# Tuning a nanobody against a BolA family protein

A phenylalanine sits on the tail that follows the last helix of a BolA family transcriptional regulator from Gammaproteobacteria. That protein is our target, and a nanobody is modelled against its tail, helices and neighbouring strands. The structures here are computed, and every change in binding is a prediction rather than a measurement.

The target sequence is: MDPQQIEAILNDNLPLSFVKADGDGSHFQVIAVGDCFDGVSRIKKQKMIYGPLQEHISSGALHALTIKTFTEAQWQKDKKLMFPDLG

The starting nanobody is: QVQLVESGGGSVQAGGSLRLSCAASGSTRSILAIGWFRQAPGKEREGVAALDWNTGATYYANSVKGRFTVSLDNAKNTVYLQMNSLKPEDTALYYCAAYAPLSGDGGFRIGYSYWGQGTQVTVSA

A model of the two together, with the target as the first chain:
Amino acid sequence: MDPQQIEAILNDNLPLSFVKADGDGSHFQVIAVGDCFDGVSRIKKQKMIYGPLQEHISSGALHALTIKTFTEAQWQKDKKLMFPDLG
Amino acid sequence: QVQLVESGGGSVQAGGSLRLSCAASGSTRSILAIGWFRQAPGKEREGVAALDWNTGATYYANSVKGRFTVSLDNAKNTVYLQMNSLKPEDTALYYCAAYAPLSGDGGFRIGYSYWGQGTQVTVSA
């Protein structure tokens, strides 16, 4: 399974403004950004990501998945760190 | 892992121009931003310009706005810093760095974790 397949599945199933996956073929890291995560418990966020991917997890195509989710507001805070002050 | 190689540094007279290059290789899919930083002797390292790898948006320090332009060549995975109207105070060692997740860490740390070796820019009066 490749990172682009993970991104496509998540984009098709969740209203995300940004998604990026990277990995070594069976172990992947995912960043997902969207206000669908606003006010949502940590457990529910995990279910929201794992649900669309469940068939690939069950088949063994995905062995390990590390997930980090952001609301749009949280993502804008990270962007300030990416682009440190204009001083 | 991301590897970065800077090139294009040199000496110019005030008012001159140089173009720096930052060639990225390795896990370039994981890059979120490329930043240009500089450090002059006796000074702290400072951010100069940055490019959002995914959107192409660009950001500049006030001291270089209107003089420096950052751009990306997607086909070569190379970021350029075009420096025009150079001043003696632009003299510094210039670095590119990648804002990206650290690979292999179950903690999923994100930051400017990958740095080039630097290229010297010297601007004489």

Residues are numbered sequentially along each chain, without an antibody numbering scheme. All substitutions are in the binder.

## CDR2 beside the tail

The first variant is L51F, at a CDR2 leucine that only grazes the target's Phe83. In this binder, L51F is not predicted to alter binding appreciably. The phenylalanine grazes Phe83 too, so its extra bulk apparently finds little to work with. Leu51 stays.

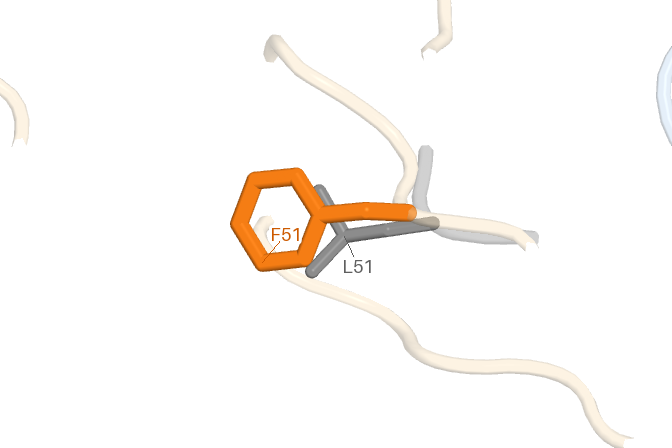
L51F has no target residue near enough to draw; close-ups show old side chains in gray, new ones in orange and target residues in blue. Here and below, any dashes link polar atoms that lie close in one sampled model; some don't hold up in repeat predictions, and the text doesn't count them.

## CDR3 across the strands and helix

P101F replaces a CDR3 proline that just brushes the target's Gln29. One would expect this variant to bind much more tightly than the starting design. Phe101 packs against the target's Lys20, Asp22, Gln29 and Ile31, although binder Ser30 stops packing on Asp22. A broad ring can cover both isoleucine and the carbon stems of polar side chains, which probably explains the gain. P101F is carried forward.

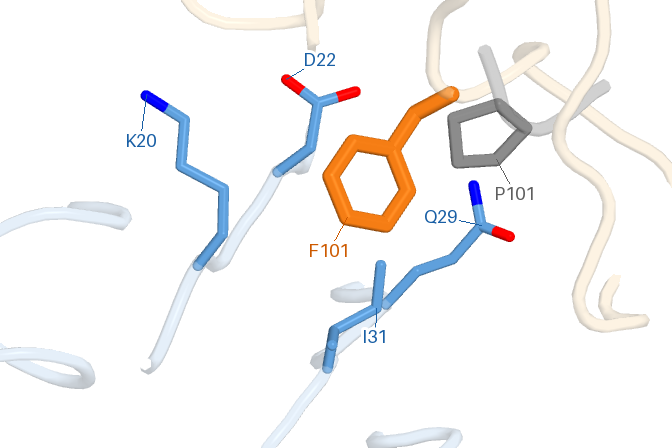
P101F is shown with target Lys20, Asp22, Gln29 and Ile31.

F101L/L102N/F108L changes three CDR3 residues. Phe101 covers the patch just described, Leu102 makes a backbone hydrogen bond to target Gln29, and Phe108 packs on Gln29, Ile31, Thr66 and Lys68. Compared with the best design so far, the combination produces looser predicted binding. Leu101 keeps only Gln29 and Ile31, Leu108 keeps only Gln29, and Asn102 has no lasting contact. Reduced packing is a plausible cause, but this variant cannot separate the three effects.

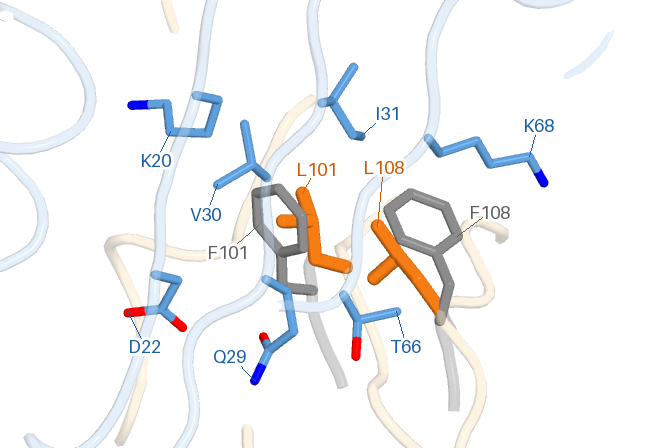
F101L and F108L are shown with target residues including Lys20, Gln29, Ile31 and Lys68.

S30Q/Y99P/F101Y alters Phe101 along with Ser30, here hydrogen-bonded to target Asp22, and Tyr99, which packs on Leu81 and Met82 of the target's helix. This binder is predicted to underperform the best design so far by a wide margin. It has no reliable modelled placement, so its contacts are unknown. Proline removes a ring and constrains the backbone, but any of the substitutions could be responsible.

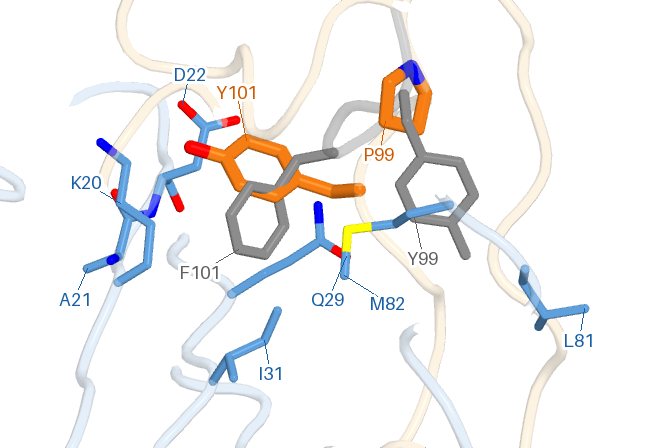
F101Y and Y99P, laid onto the earlier design's pose, are shown with target residues including Lys20, Ile31, Leu81 and Met82.

Y99W enlarges the ring that rests on target Leu81 and Met82. The variant is one to drop, with far weaker predicted binding. Again the binder cannot be placed with confidence. The space beside the helix may be too tight for tryptophan, though no dependable structure confirms this.

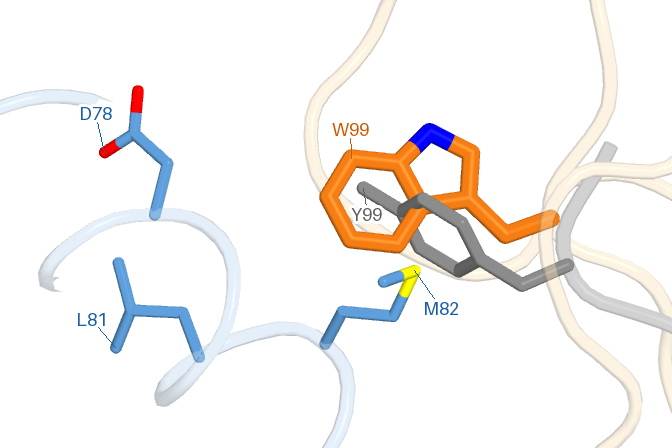
Y99W is shown with target Asp78, Leu81 and Met82.

Y59D/Y99W/F101R replaces three aromatics: Tyr59 on the target's Phe83 and Leu86, Tyr99 on the helix and Phe101 on the strands. With these substitutions, the binder's predicted hold loosens greatly, and its position is uncertain. Y99W alone does as much, so we learn little about the two new charges.

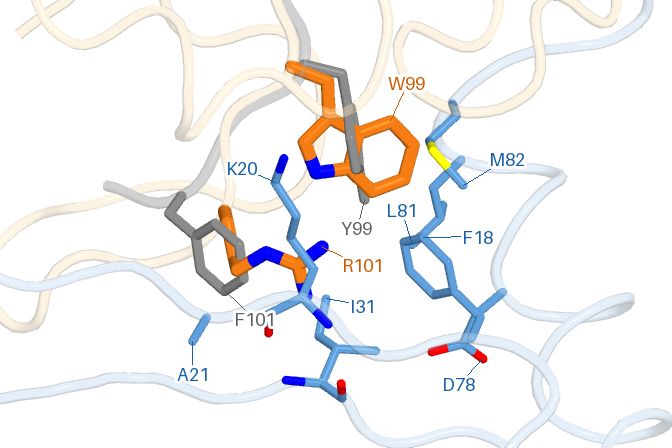
Y99W and F101R, laid onto the earlier design's pose, are shown with target residues including Lys20, Ile31, Leu81 and Met82.

L102N now appears alone, replacing the leucine whose backbone bonds to target Gln29. In this binder, it is predicted to boost binding. Asn102 makes no persistent contact, but binder Ser103 now packs on Gln29 and Ser30 packs on Asp22 again. The benefit may be indirect, through the loop's shape. It also suggests that one or both new leucines caused the loss in F101L/L102N/F108L. L102N is carried forward.

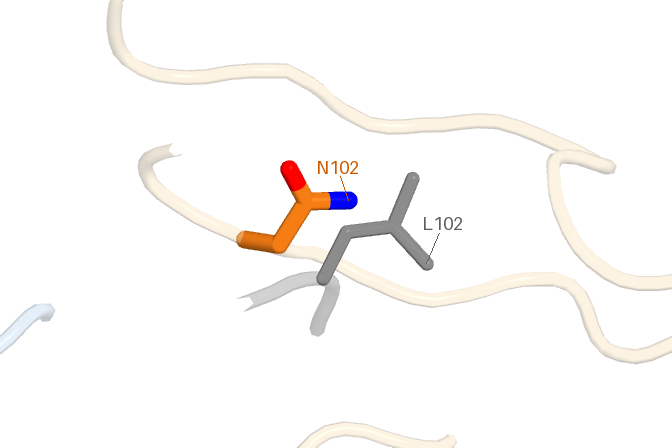
L102N is shown with no target residue near enough to draw.

F101I puts a branched side chain in place of the ring covering target Lys20, Asp22, Gln29 and Ile31. One would expect much weaker binding than with the best design so far. Ile101 reaches three of those residues but misses Asp22, and binder Arg29 also loses its packing there. Hydrophobicity alone seems insufficient, and the ring's reach and flat shape probably matter.

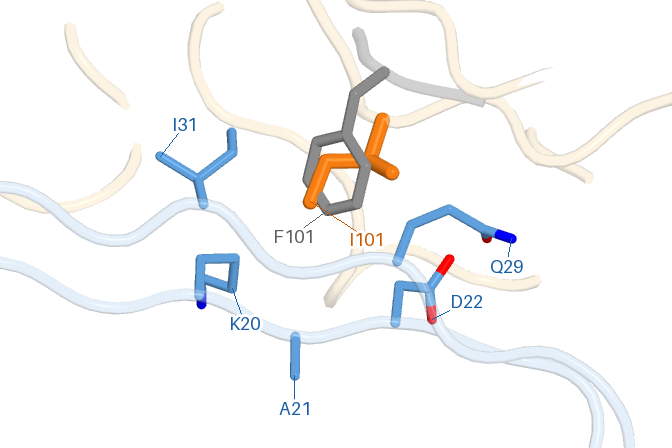
F101I is shown with target Lys20, Ala21, Asp22, Gln29 and Ile31.

## CDR2 and the edges of the strand surface

N54W replaces a CDR2 asparagine that packs on target Phe18 and hydrogen-bonds to Lys20. It produces far looser predicted binding than the best design so far. Trp54 packs on both residues but loses the hydrogen bond. Binder Arg29 also leaves Asp22, and Ser103 leaves Gln29, suggesting that the bulky ring unsettles the wider fit.

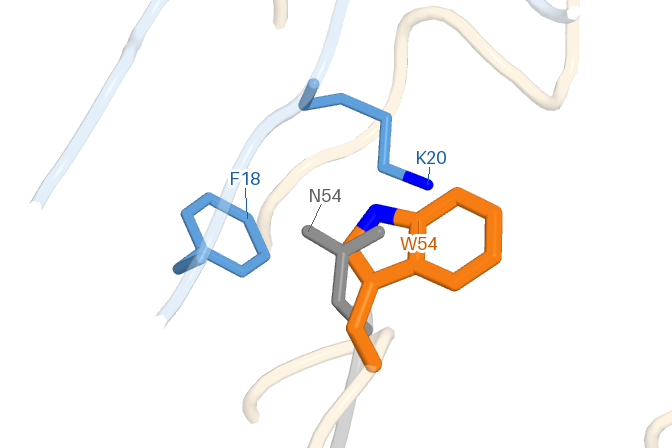
N54W is shown with target Phe18 and Lys20.

A33G/Y59E/F108I touches all three CDRs. Ala33 packs on the target's Met82 and Phe83, Tyr59 on Phe83, and Phe108 on Gln29, Val30, Ile31, Thr66 and Lys68. This binder is predicted to outbind the best design so far, and all three substitutions are carried forward.

Gly33 only skims Met82, while Glu59 still packs on Phe83. Ile108 packs on Gln29, Thr66, Ile67 and Lys68 and makes a backbone hydrogen bond to Lys68. Binder Tyr99 gains a hydrogen bond to the backbone of target Asp78, and Ser103 trades packing on Gln29 for a backbone hydrogen bond. Binder Asp52 meets Met82 as Leu32 leaves it. The interface seems to resettle, and no single substitution can take the credit.

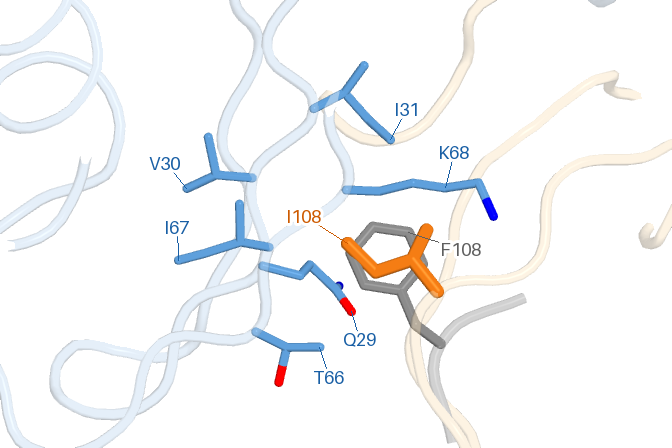
F108I is shown with target Gln29, Val30, Ile31, Thr66, Ile67 and Lys68.

I108T puts a smaller, polar residue where isoleucine packs on target Gln29 and Thr66 through Lys68. This variant is one to drop, as it is predicted to bind worse. Thr108 packs only on Lys68 and lacks the backbone hydrogen bond. It probably offers too little nonpolar surface to seat the loop.

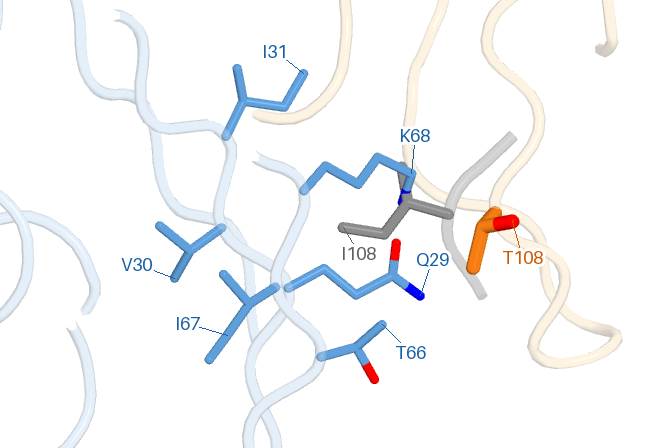
I108T is shown with target residues including Gln29, Thr66, Ile67 and Lys68.

T58W enlarges a CDR2 threonine that makes glancing contact with target Phe83. With T58W, the predicted hold loosens. The tryptophan finds no stable partner, binder Asp52 and Tyr112 stop packing on target Met82, and Ser103 swaps its backbone bond to Gln29 for packing. The cost appears indirect, though the contacts do not show how it spreads.

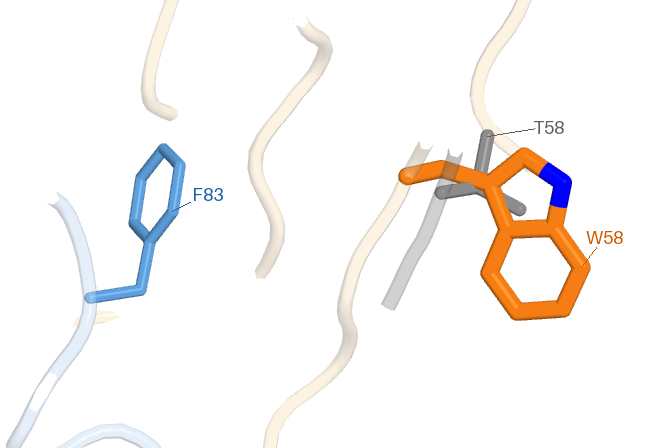
T58W is shown with target Phe83.

## The far end of CDR3

I108K places a positive charge at the isoleucine that packs on and bonds to target Lys68. In this binder, it is predicted to reduce binding sharply. Lys108 keeps the backbone hydrogen bond but loses the packing, and the binder shifts: its Leu32 moves from target Trp75 to Lys20, and its Ala50 from Phe83 to Leu81. Repulsion from Lys68 may compound the loss of nonpolar contact.

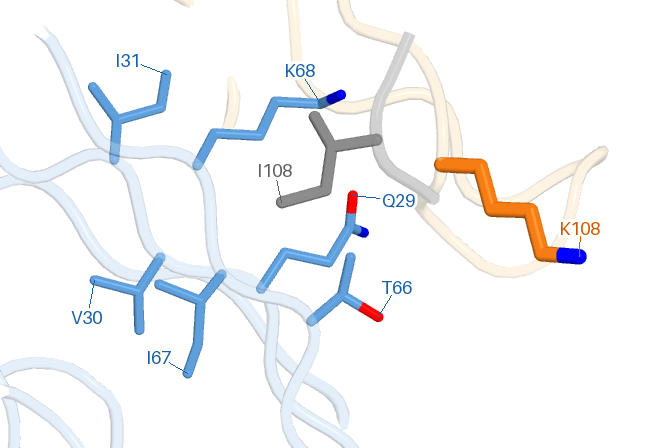
I108K is shown with target residues including Gln29, Thr66, Ile67 and Lys68.

I108V trims one carbon from the side chain lying on target Gln29, Thr66, Ile67 and Lys68. One would expect it to bind more weakly than the best design so far. Valine touches the same residues, but the backbone bond to Lys68 disappears, as do binder Ser103's hydrogen bonds to Gln29. Isoleucine's extra carbon may help position the loop for these bonds.

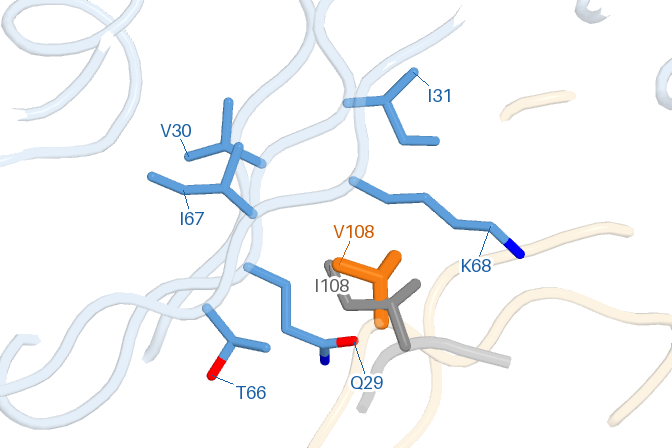
I108V is shown with target residues including Gln29, Thr66, Ile67 and Lys68.

E59D/Y99F/I108D changes Glu59 on target Phe83, Ile108 on the strands, and Tyr99, which packs on Leu81 and Met82 and hydrogen-bonds to Asp78. The combination produces looser predicted binding than the best design so far. Asp59 packs on Phe83 and Leu86, while Phe99 keeps its packing but loses the bonds to Asp78. Asp108 scarcely reaches Lys68 and Phe70, forming no salt bridge. Binder Gly107 gains a backbone bond to Lys68, but Ser103 loses its bonds to Gln29. The changes at 99 and 108 are both plausible causes, and neither is isolated.

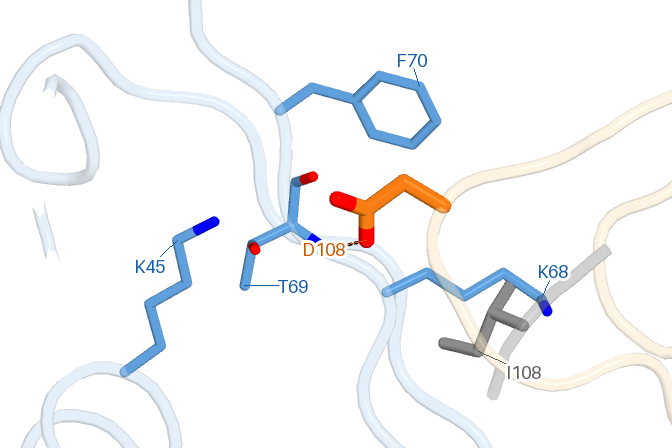
I108D, with the old binder laid onto the new pose, is shown with target Lys45, Lys68, Thr69 and Phe70.

I110S replaces an isoleucine packed against target Ile31 and Phe70. This binder is predicted to fall far short of the best design so far. Ser110 makes no sustained contact, binder Ile108 moves from Gln29 toward Phe70, Trp75 and Asp78, and Ser103 loses its bonds to Gln29. The loop probably rearranges once this hydrophobic anchor is gone.

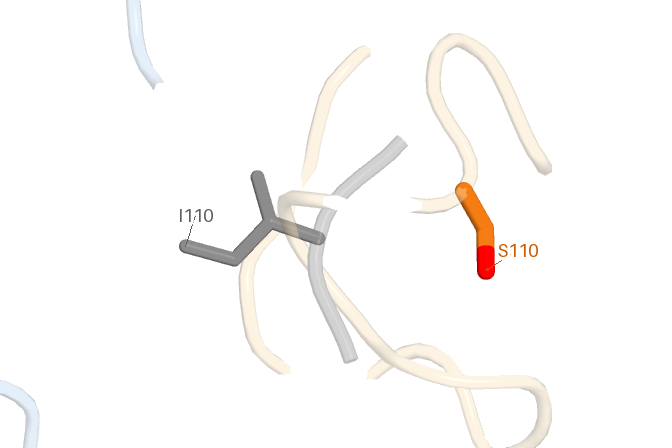
I110S, with the old binder laid onto the new pose, has no target residue near enough to draw.

## What the target wants

The best design overall carries A33G/Y59E/P101F/L102N/F108I. Its interface is modelled with confidence, and it is predicted to bind far better than the start.

Its sequence is: QVQLVESGGGSVQAGGSLRLSCAASGSTRSILGIGWFRQAPGKEREGVAALDWNTGATEYANSVKGRFTVSLDNAKNTVYLQMNSLKPEDTALYYCAAYAFNSGDGGIRIGYSYWGQGTQVTVSA

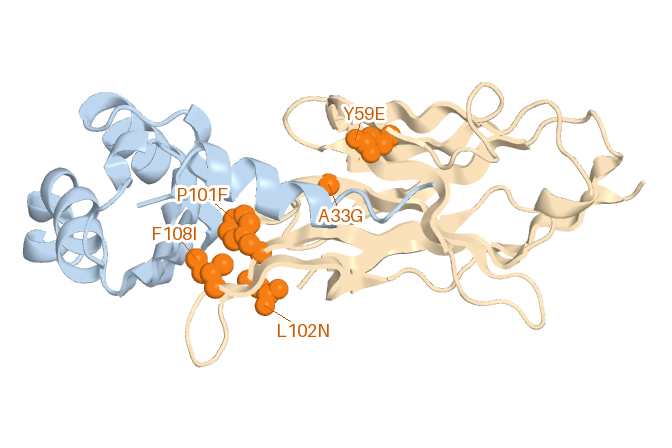
The final complex shows the target in pale blue, the binder in pale orange and the side chains that differ from the start as orange spheres.

The predictions favor closely fitted nonpolar side chains from CDR3 across the target's strands: a phenylalanine at binder position 101 over Lys20, Asp22, Gln29 and Ile31, an isoleucine at 108 beside Thr66 through Lys68, and another at 110 on Ile31 and Phe70. They favor asparagine over leucine at 102, with Ser103 bonding to target Gln29. Against the helix, they favor keeping Tyr99, which packs on Leu81 and Met82 and bonds to Asp78. Salt bridges from binder Arg29 to target Glu7 and from binder Asp52 to target Lys79 are present in both the starting and final models, though neither is tested.

The predictions argue against tryptophan at 54, 58 or 99, against trading the ring at 101 for isoleucine, against valine, threonine or lysine at 108, and against serine at 110. They favor side chains that cover the target's surface while preserving the hydrogen bonds around them.